User: A tyrosine is the only aromatic residue in a mostly helical site on my target, a VapC family toxin of a type II toxin-antitoxin system from the TACK group. I have a 72-residue minibinder to discuss.

Target: MKNSEKKMNRRIYDTRFLVEAIYSENSDFQKKAEAEKKNREKYVSVLALHELYRLTLSREGRETAKLRISLLKQTFKVVPVDEKVAELSAELRQKYQLSMGDSMIAATASILNAVCISDDPHFQQIKEIKTSWIN

Starting binder: SRRIAVRRLARDMIEFLEKLLEEIAASPDPDSEESKRSVVTIRSLIEELRSLDPDDTAALERLIREVLQFAQ

Predicted structure:
């Protein structure tokens, strides 16, 4: 399957991946997260940015948190919640009984045709997206 | 764990600054006075980050503020 429409390195990462990349002491995870840097099409939802900023603001203060968000933006393309994402996420939330956060991530993944990089089992039931983890 | 997080942040700042140097070198006018001043400052920050004592909180806070100026 080598169709340019389906050629994809597009990956969208959940908040847990971002938090673990910063704070995890697990060397296995850190090796795999380092390998993800080579992927050129890396995305995060603005909701993941919000959650990361909230956590880092609490742990490390405003200046460090601002720097971490700036570094995130240099590595990942931040995807806003526009009308298309909002509408699709509402449909997915109703269909699969998802949280708002999970539904927004899933909708973003579907619209971008991106693989959702997460180990959260809630994503596995969603037929509209592909899910993988960095194992 | 705090020491590990500081070391990773310093590494990430260095990588950001190194990428910025590459972008300046590839820009339309890499020899402008503004670019030359930025390169000098960025190289100085990289050297300070390489020698940063993770327990030197005051130095870390100053370096974060200075790098943030370039990341905005």

How do they meet?

Reply: Every structure and binding effect here is inferred by computation, not observed. On binder helix 1, Arg8 hydrogen-bonds to the target backbone, Glu15 forms a salt bridge with target Lys37, and Phe16 rests on target Leu71 and Gln74. On binder helix 3, Ile64 and Leu68 lie against target Leu67. Each mutant is built on and compared with the incumbent, the best design so far.

User: Might the E15H+I64M mutant be expected to bind more poorly?

Reply: Yes, poorer binding is expected, so the starting design stays. Binder His15 loses the bridge to target Lys37 and finds no lasting partner, while Met64 covers the same target residues as isoleucine. The lost charge pair may matter, but this mutant cannot separate the swaps.

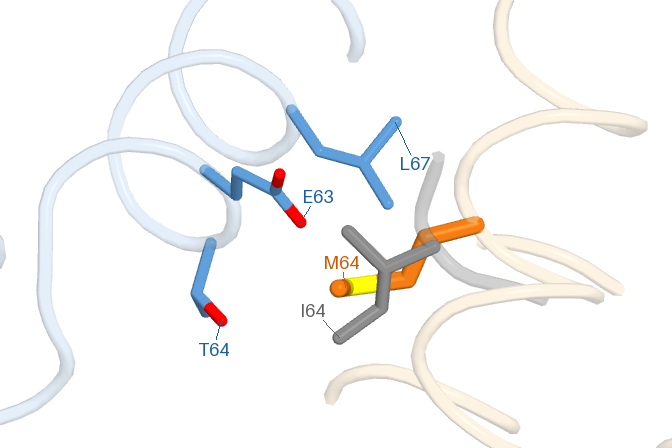
I64M beside target Glu63, Thr64 and Leu67, with the old side chain gray, the new one orange and target residues blue. Only one of the repeated predictions is pictured each time, with dashes for its possible hydrogen bonds; the text follows the consensus of the predictions, so the two can differ.

User: Tell me what R8M does to affinity.

Reply: It lowers predicted affinity and is dropped. Binder Arg8 hydrogen-bonds to the backbone of target Ile22 and Ser24 and leans on Gln30. Methionine's side chain cannot donate those bonds and only grazes target Ala21, Ile22 and Gln30. Binder Glu15 also loses its salt bridge.

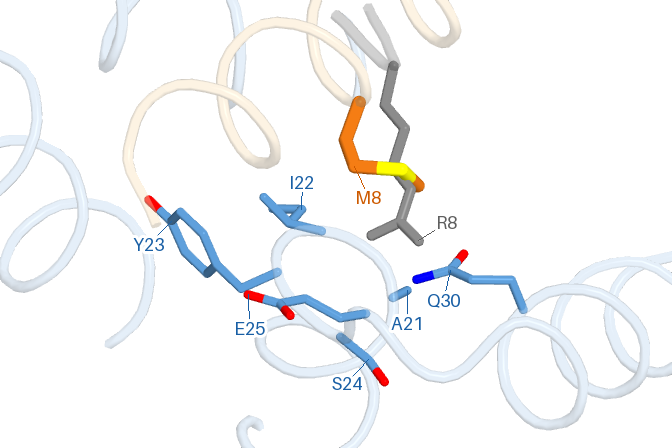
R8M with target Ala21 through Glu25 and Gln30.

User: Can you tell me whether R8T damages the interface?

Reply: No, it is predicted to benefit binding, and this becomes the incumbent. Binder Thr8 gives up target Ser24 and Gln30 but keeps a bond to the Ile22 backbone, and binder Ala5 gains a backbone hydrogen bond with target Arg68. A short polar side chain may let helix 1 settle closer, even though binder Asp12 now approaches the similarly charged target Glu34.

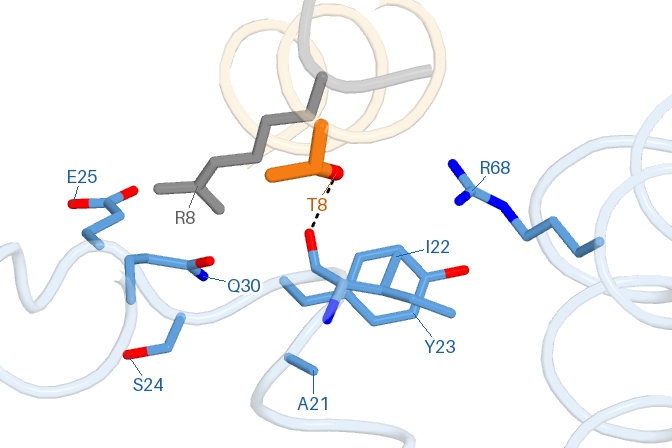
R8T with target Ile22, Ser24, Gln30 and Arg68.

User: Classify binding after A5I+I64Y as increased, decreased or unchanged.

Reply: Sharply decreased, by prediction, so neither swap is kept. In the incumbent, binder Ala5 nestles against target Tyr23, and binder Ile64 against target Glu63, Thr64 and Leu67. Either larger replacement could crowd the interface, but the mutant has no reliably modelled placement, so its contacts cannot explain the result.

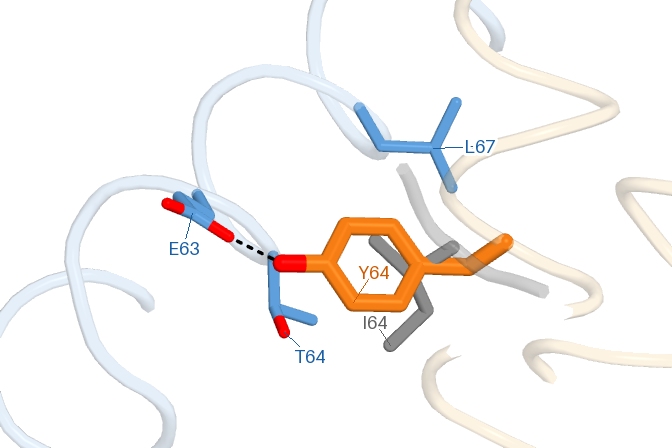
I64Y with target Glu63, Thr64 and Leu67.

User: Might A59V+F70L bind more poorly?

Reply: No, it is expected to bind better, and both swaps carry forward. Neither of these helix 3 positions touches the target consistently, before or after, so contacts offer no explanation. An effect on the binder's own packing is possible.

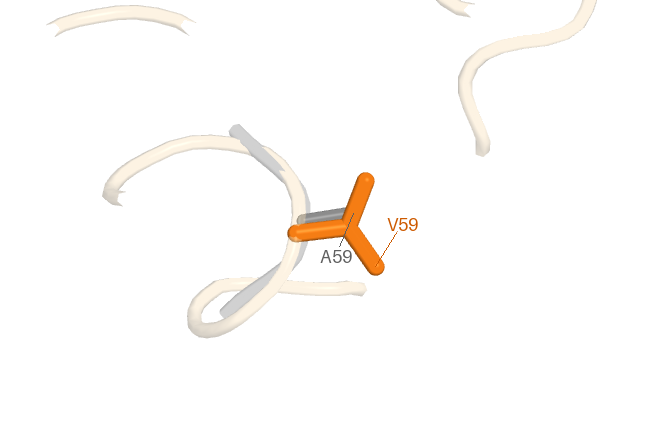
A59V, with no target residue near enough to draw.

User: What does E15D+F16M do to affinity?

Reply: It lowers computed affinity, and the incumbent stays. The shorter binder Asp15 loses the bridge to target Lys37 while remaining near the negative Glu34. Binder Met16 still meets target Leu71 and Gln74, but without a broad aromatic face. Either change could be responsible.

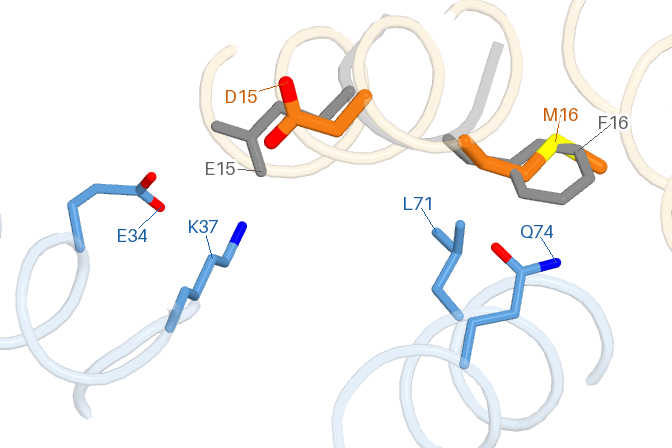
E15D+F16M with target Glu34, Lys37, Leu71 and Gln74.

User: Does T8R damage the interface?

Reply: Yes, predicted binding suffers, so Thr8 stays. Arginine recovers target Ser24 and Gln30, yet binder Ile4 leaves target Tyr23, and binder Ala5 and Arg11 lose their hydrogen bonds to target Arg68 and Gln30, respectively. The long side chain seems to win its contacts at its neighbors' expense.

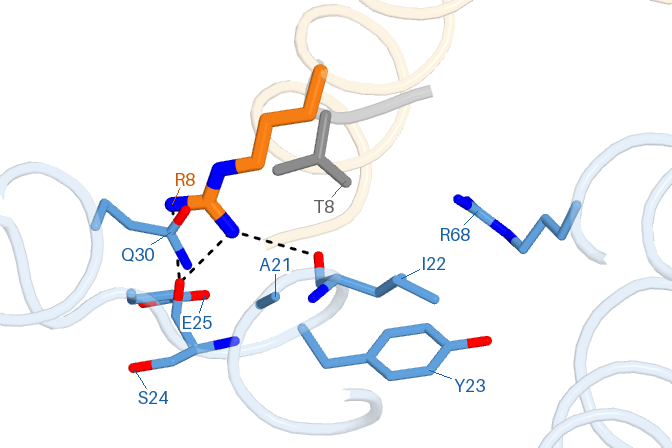
T8R with target Ile22, Tyr23, Ser24, Gln30 and Arg68.

User: Is binding increased, decreased or unchanged with L68Y?

Reply: Increased, in the prediction, making this the incumbent. Binder Tyr68 keeps leucine's contacts with target Lys66 and Leu67 and extends to Ser70, which also gains a hydrogen bond with binder Gln72. The larger ring plausibly covers more of this target helix.

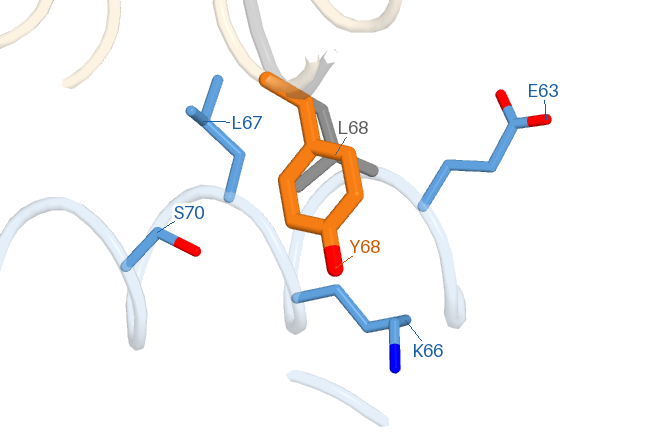
L68Y with target Glu63, Lys66, Leu67 and Ser70.

User: Would you expect R11I+F16M to bind more poorly?

Reply: Yes, far poorer binding is expected, and both swaps are dropped. In the incumbent, binder Arg11 hydrogen-bonds to target Gln30 and the Ala21 backbone and forms a salt bridge with Glu34. Isoleucine merely brushes Glu34, and binder Glu15 and Gln72 lose their polar links too. Met16 keeps phenylalanine's partners, so the lost arginine network is the likelier cause, though it is not isolated here.

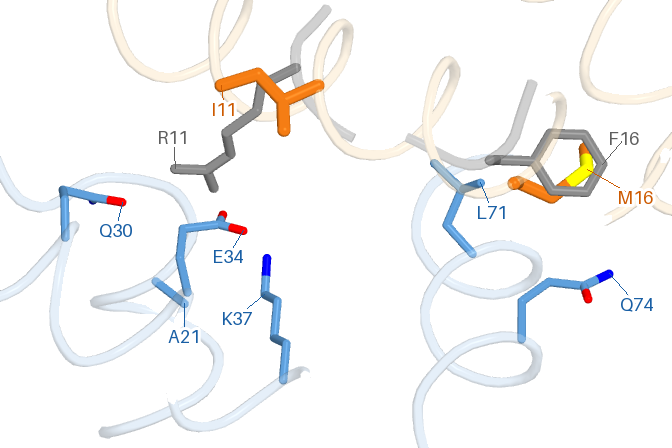
R11I+F16M with target Ala21, Gln30, Glu34, Lys37, Leu71 and Gln74.

User: Tell me what I64M alone does to affinity.

Reply: It leaves predicted affinity about the same, and Ile64 stays. Methionine offers a similar nonpolar surface to target Glu63, Thr64 and Leu67, although binder Arg65 loses its hold on Glu63. This hints that E15H drives the loss in E15H+I64M, but the background differs.

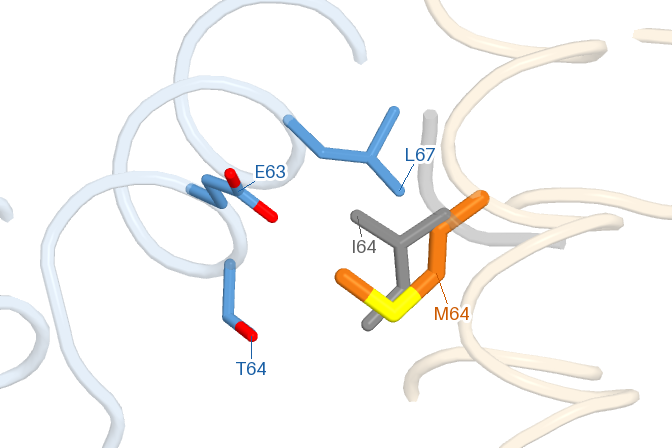
I64M with target Glu63, Thr64 and Leu67.

User: Can you tell me whether D12E+E15P harms the interface?

Reply: Yes, modelled binding suffers greatly, so the incumbent stands. Both binder positions lose their bridges to target Lys37, with Glu12 turning to target Ile22 and Arg68 and Pro15 finding no stable partner. Some contacts appear elsewhere, but binder Ile4 and Ala5 leave target Tyr23. Proline lacks a backbone amide hydrogen and may also distort helix 1.

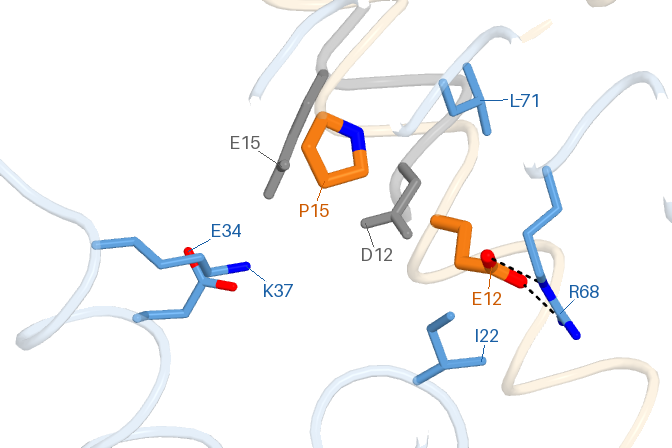
D12E+E15P with target Ile22, Glu34, Lys37 and Arg68.

User: How would you classify the effect of E15D+Q72A on binding?

Reply: Roughly unchanged, by prediction, and neither swap is adopted. Binder Asp15 again loses target Lys37, and Ala72, at the binder's tail, loses the bond to target Ser70. A new backbone hydrogen bond between binder Ala71 and target Gln74 may compensate. The Glu15 bridge therefore looks dispensable here, which casts some suspicion on F16M in the earlier pairing.

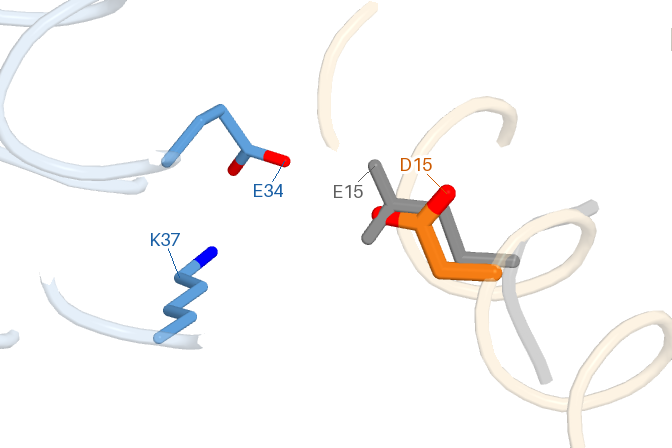
E15D with target Glu34 and Lys37.

User: Might R11Y+R65H be a poorer binder?

Reply: Yes, much poorer binding is predicted, so both arginines stay. Binder Tyr11 touches and hydrogen-bonds to target Glu34, but lacks the salt bridge and the bonds to Ala21 and Gln30. Binder His65 trades a salt bridge with target Glu63 for a hydrogen bond, and binder Glu15 loses its bridge as well. Removing positive charge opposite two target glutamates is a plausible cost.

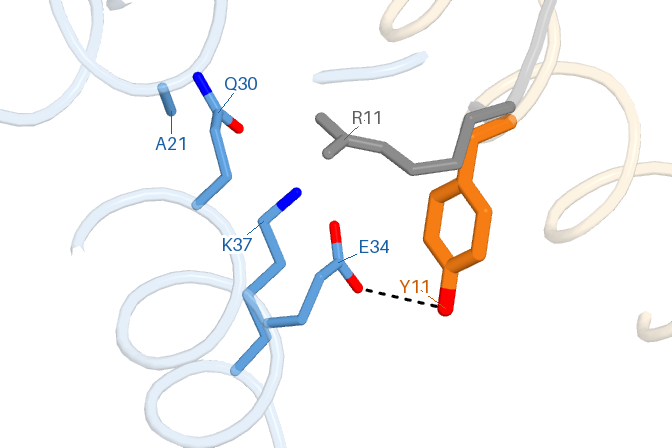
R11Y with target Ala21, Gln30, Glu34 and Lys37.

User: What happens to affinity with I64H+Y68A?

Reply: Computed affinity falls steeply, and the mutant is set aside. Binder Ala68 only skims target Leu67, where tyrosine spans Lys66, Leu67 and Ser70. Binder His64 keeps its neighbors and adds a bond to the target Glu63 backbone, but binder Arg65 and Gln72 lose their partners. Losing the ring probably matters, though a polar histidine may contribute.

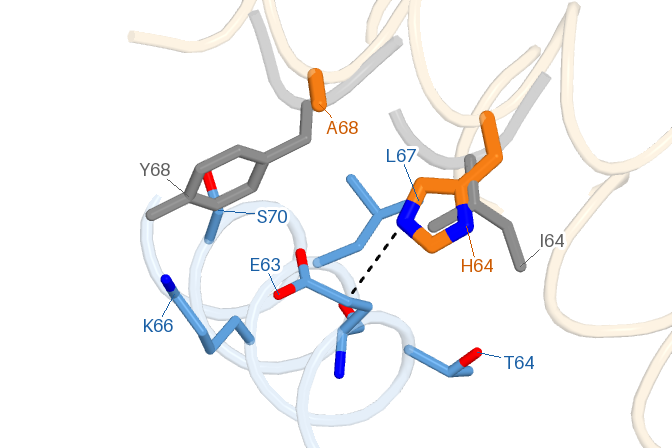
I64H+Y68A with target Glu63, Thr64, Lys66, Leu67 and Ser70.

User: Would R11D damage the interface?

Reply: Yes, binding is expected to suffer, so Arg11 remains. Binder Asp11 keeps none of arginine's links to target Ala21, Gln30 and Glu34, and binder Glu15 parts from target Lys37. Aspartate is probably too short to reach, and Glu34 would tend to repel it.

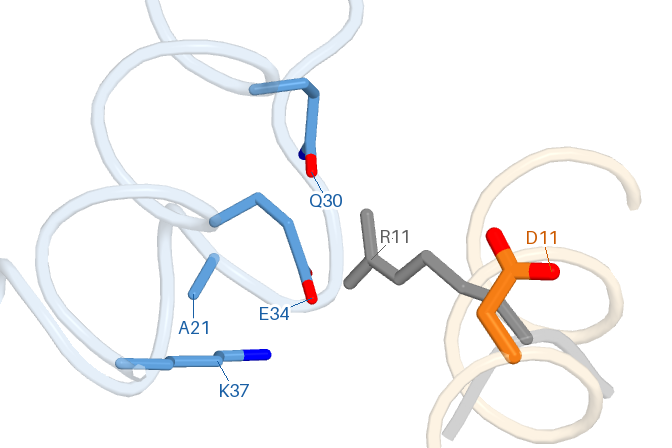
R11D with target Ala21, Gln30, Glu34 and Lys37.

User: Classify the effect of T8F on binding.

Reply: Greatly decreased, in the prediction, so Thr8 is retained. Binder Phe8 lies against target Tyr23 and Ser24 but loses the bond to the Ile22 backbone. Despite new polar contacts elsewhere, binder Ile4, Leu9 and Arg11 lose packing against target Tyr23, Leu67 and Glu34, respectively. The ring seems to push helix 1 out of position.

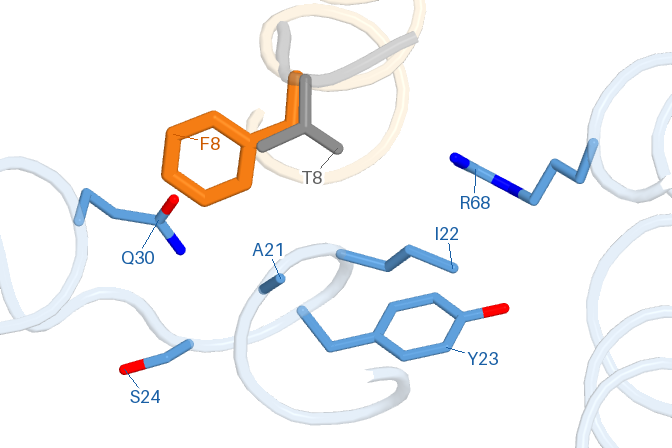
T8F with target Ile22, Tyr23, Ser24 and Arg68.

User: Which design comes out best overall?

Reply: The one carrying R8T+A59V+L68Y+F70L. It is predicted to bind far better than the start, with a confidently modelled interface.

Final binder: SRRIAVRTLARDMIEFLEKLLEEIAASPDPDSEESKRSVVTIRSLIEELRSLDPDDTAVLERLIREVYQLAQ

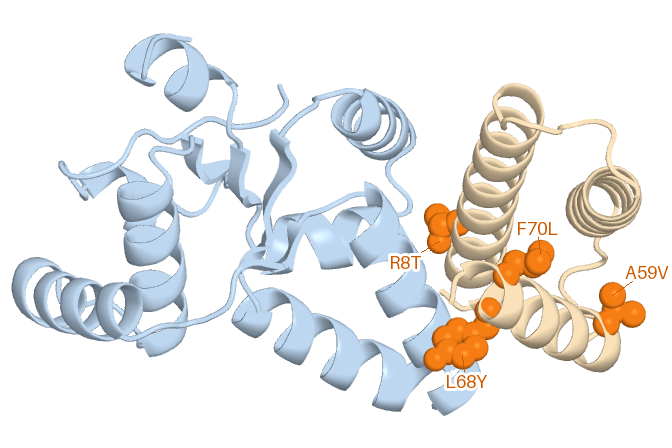
The whole final complex, with the target pale blue, the binder pale orange and side chains that differ from the start as orange spheres.

User: What does this target want from a binder?

Reply: On helix 1, the predictions favor a small hydrogen-bonding residue at position 8, where threonine meets the target Ile22 backbone and outperforms arginine, methionine and phenylalanine. At position 11 they favor arginine, long and positive enough to link target Ala21, Gln30 and Glu34. Binder Ile4 and Ala5 cover target Tyr23, binder Asp12 and Glu15 pair with target Lys37, and binder Phe16 covers target Leu71, though no single swap tests these.

On helix 3, they favor broad packing around target Leu67, with tyrosine at 68 and either isoleucine or methionine at 64. Binder Val59 and Leu70 are favored as a pair, for unclear reasons. The predictions argue against bulk at 8 and replacing Arg11 and, less certainly because the swaps come paired, against proline in helix 1, enlarging positions 5 and 64 together, or shrinking Tyr68.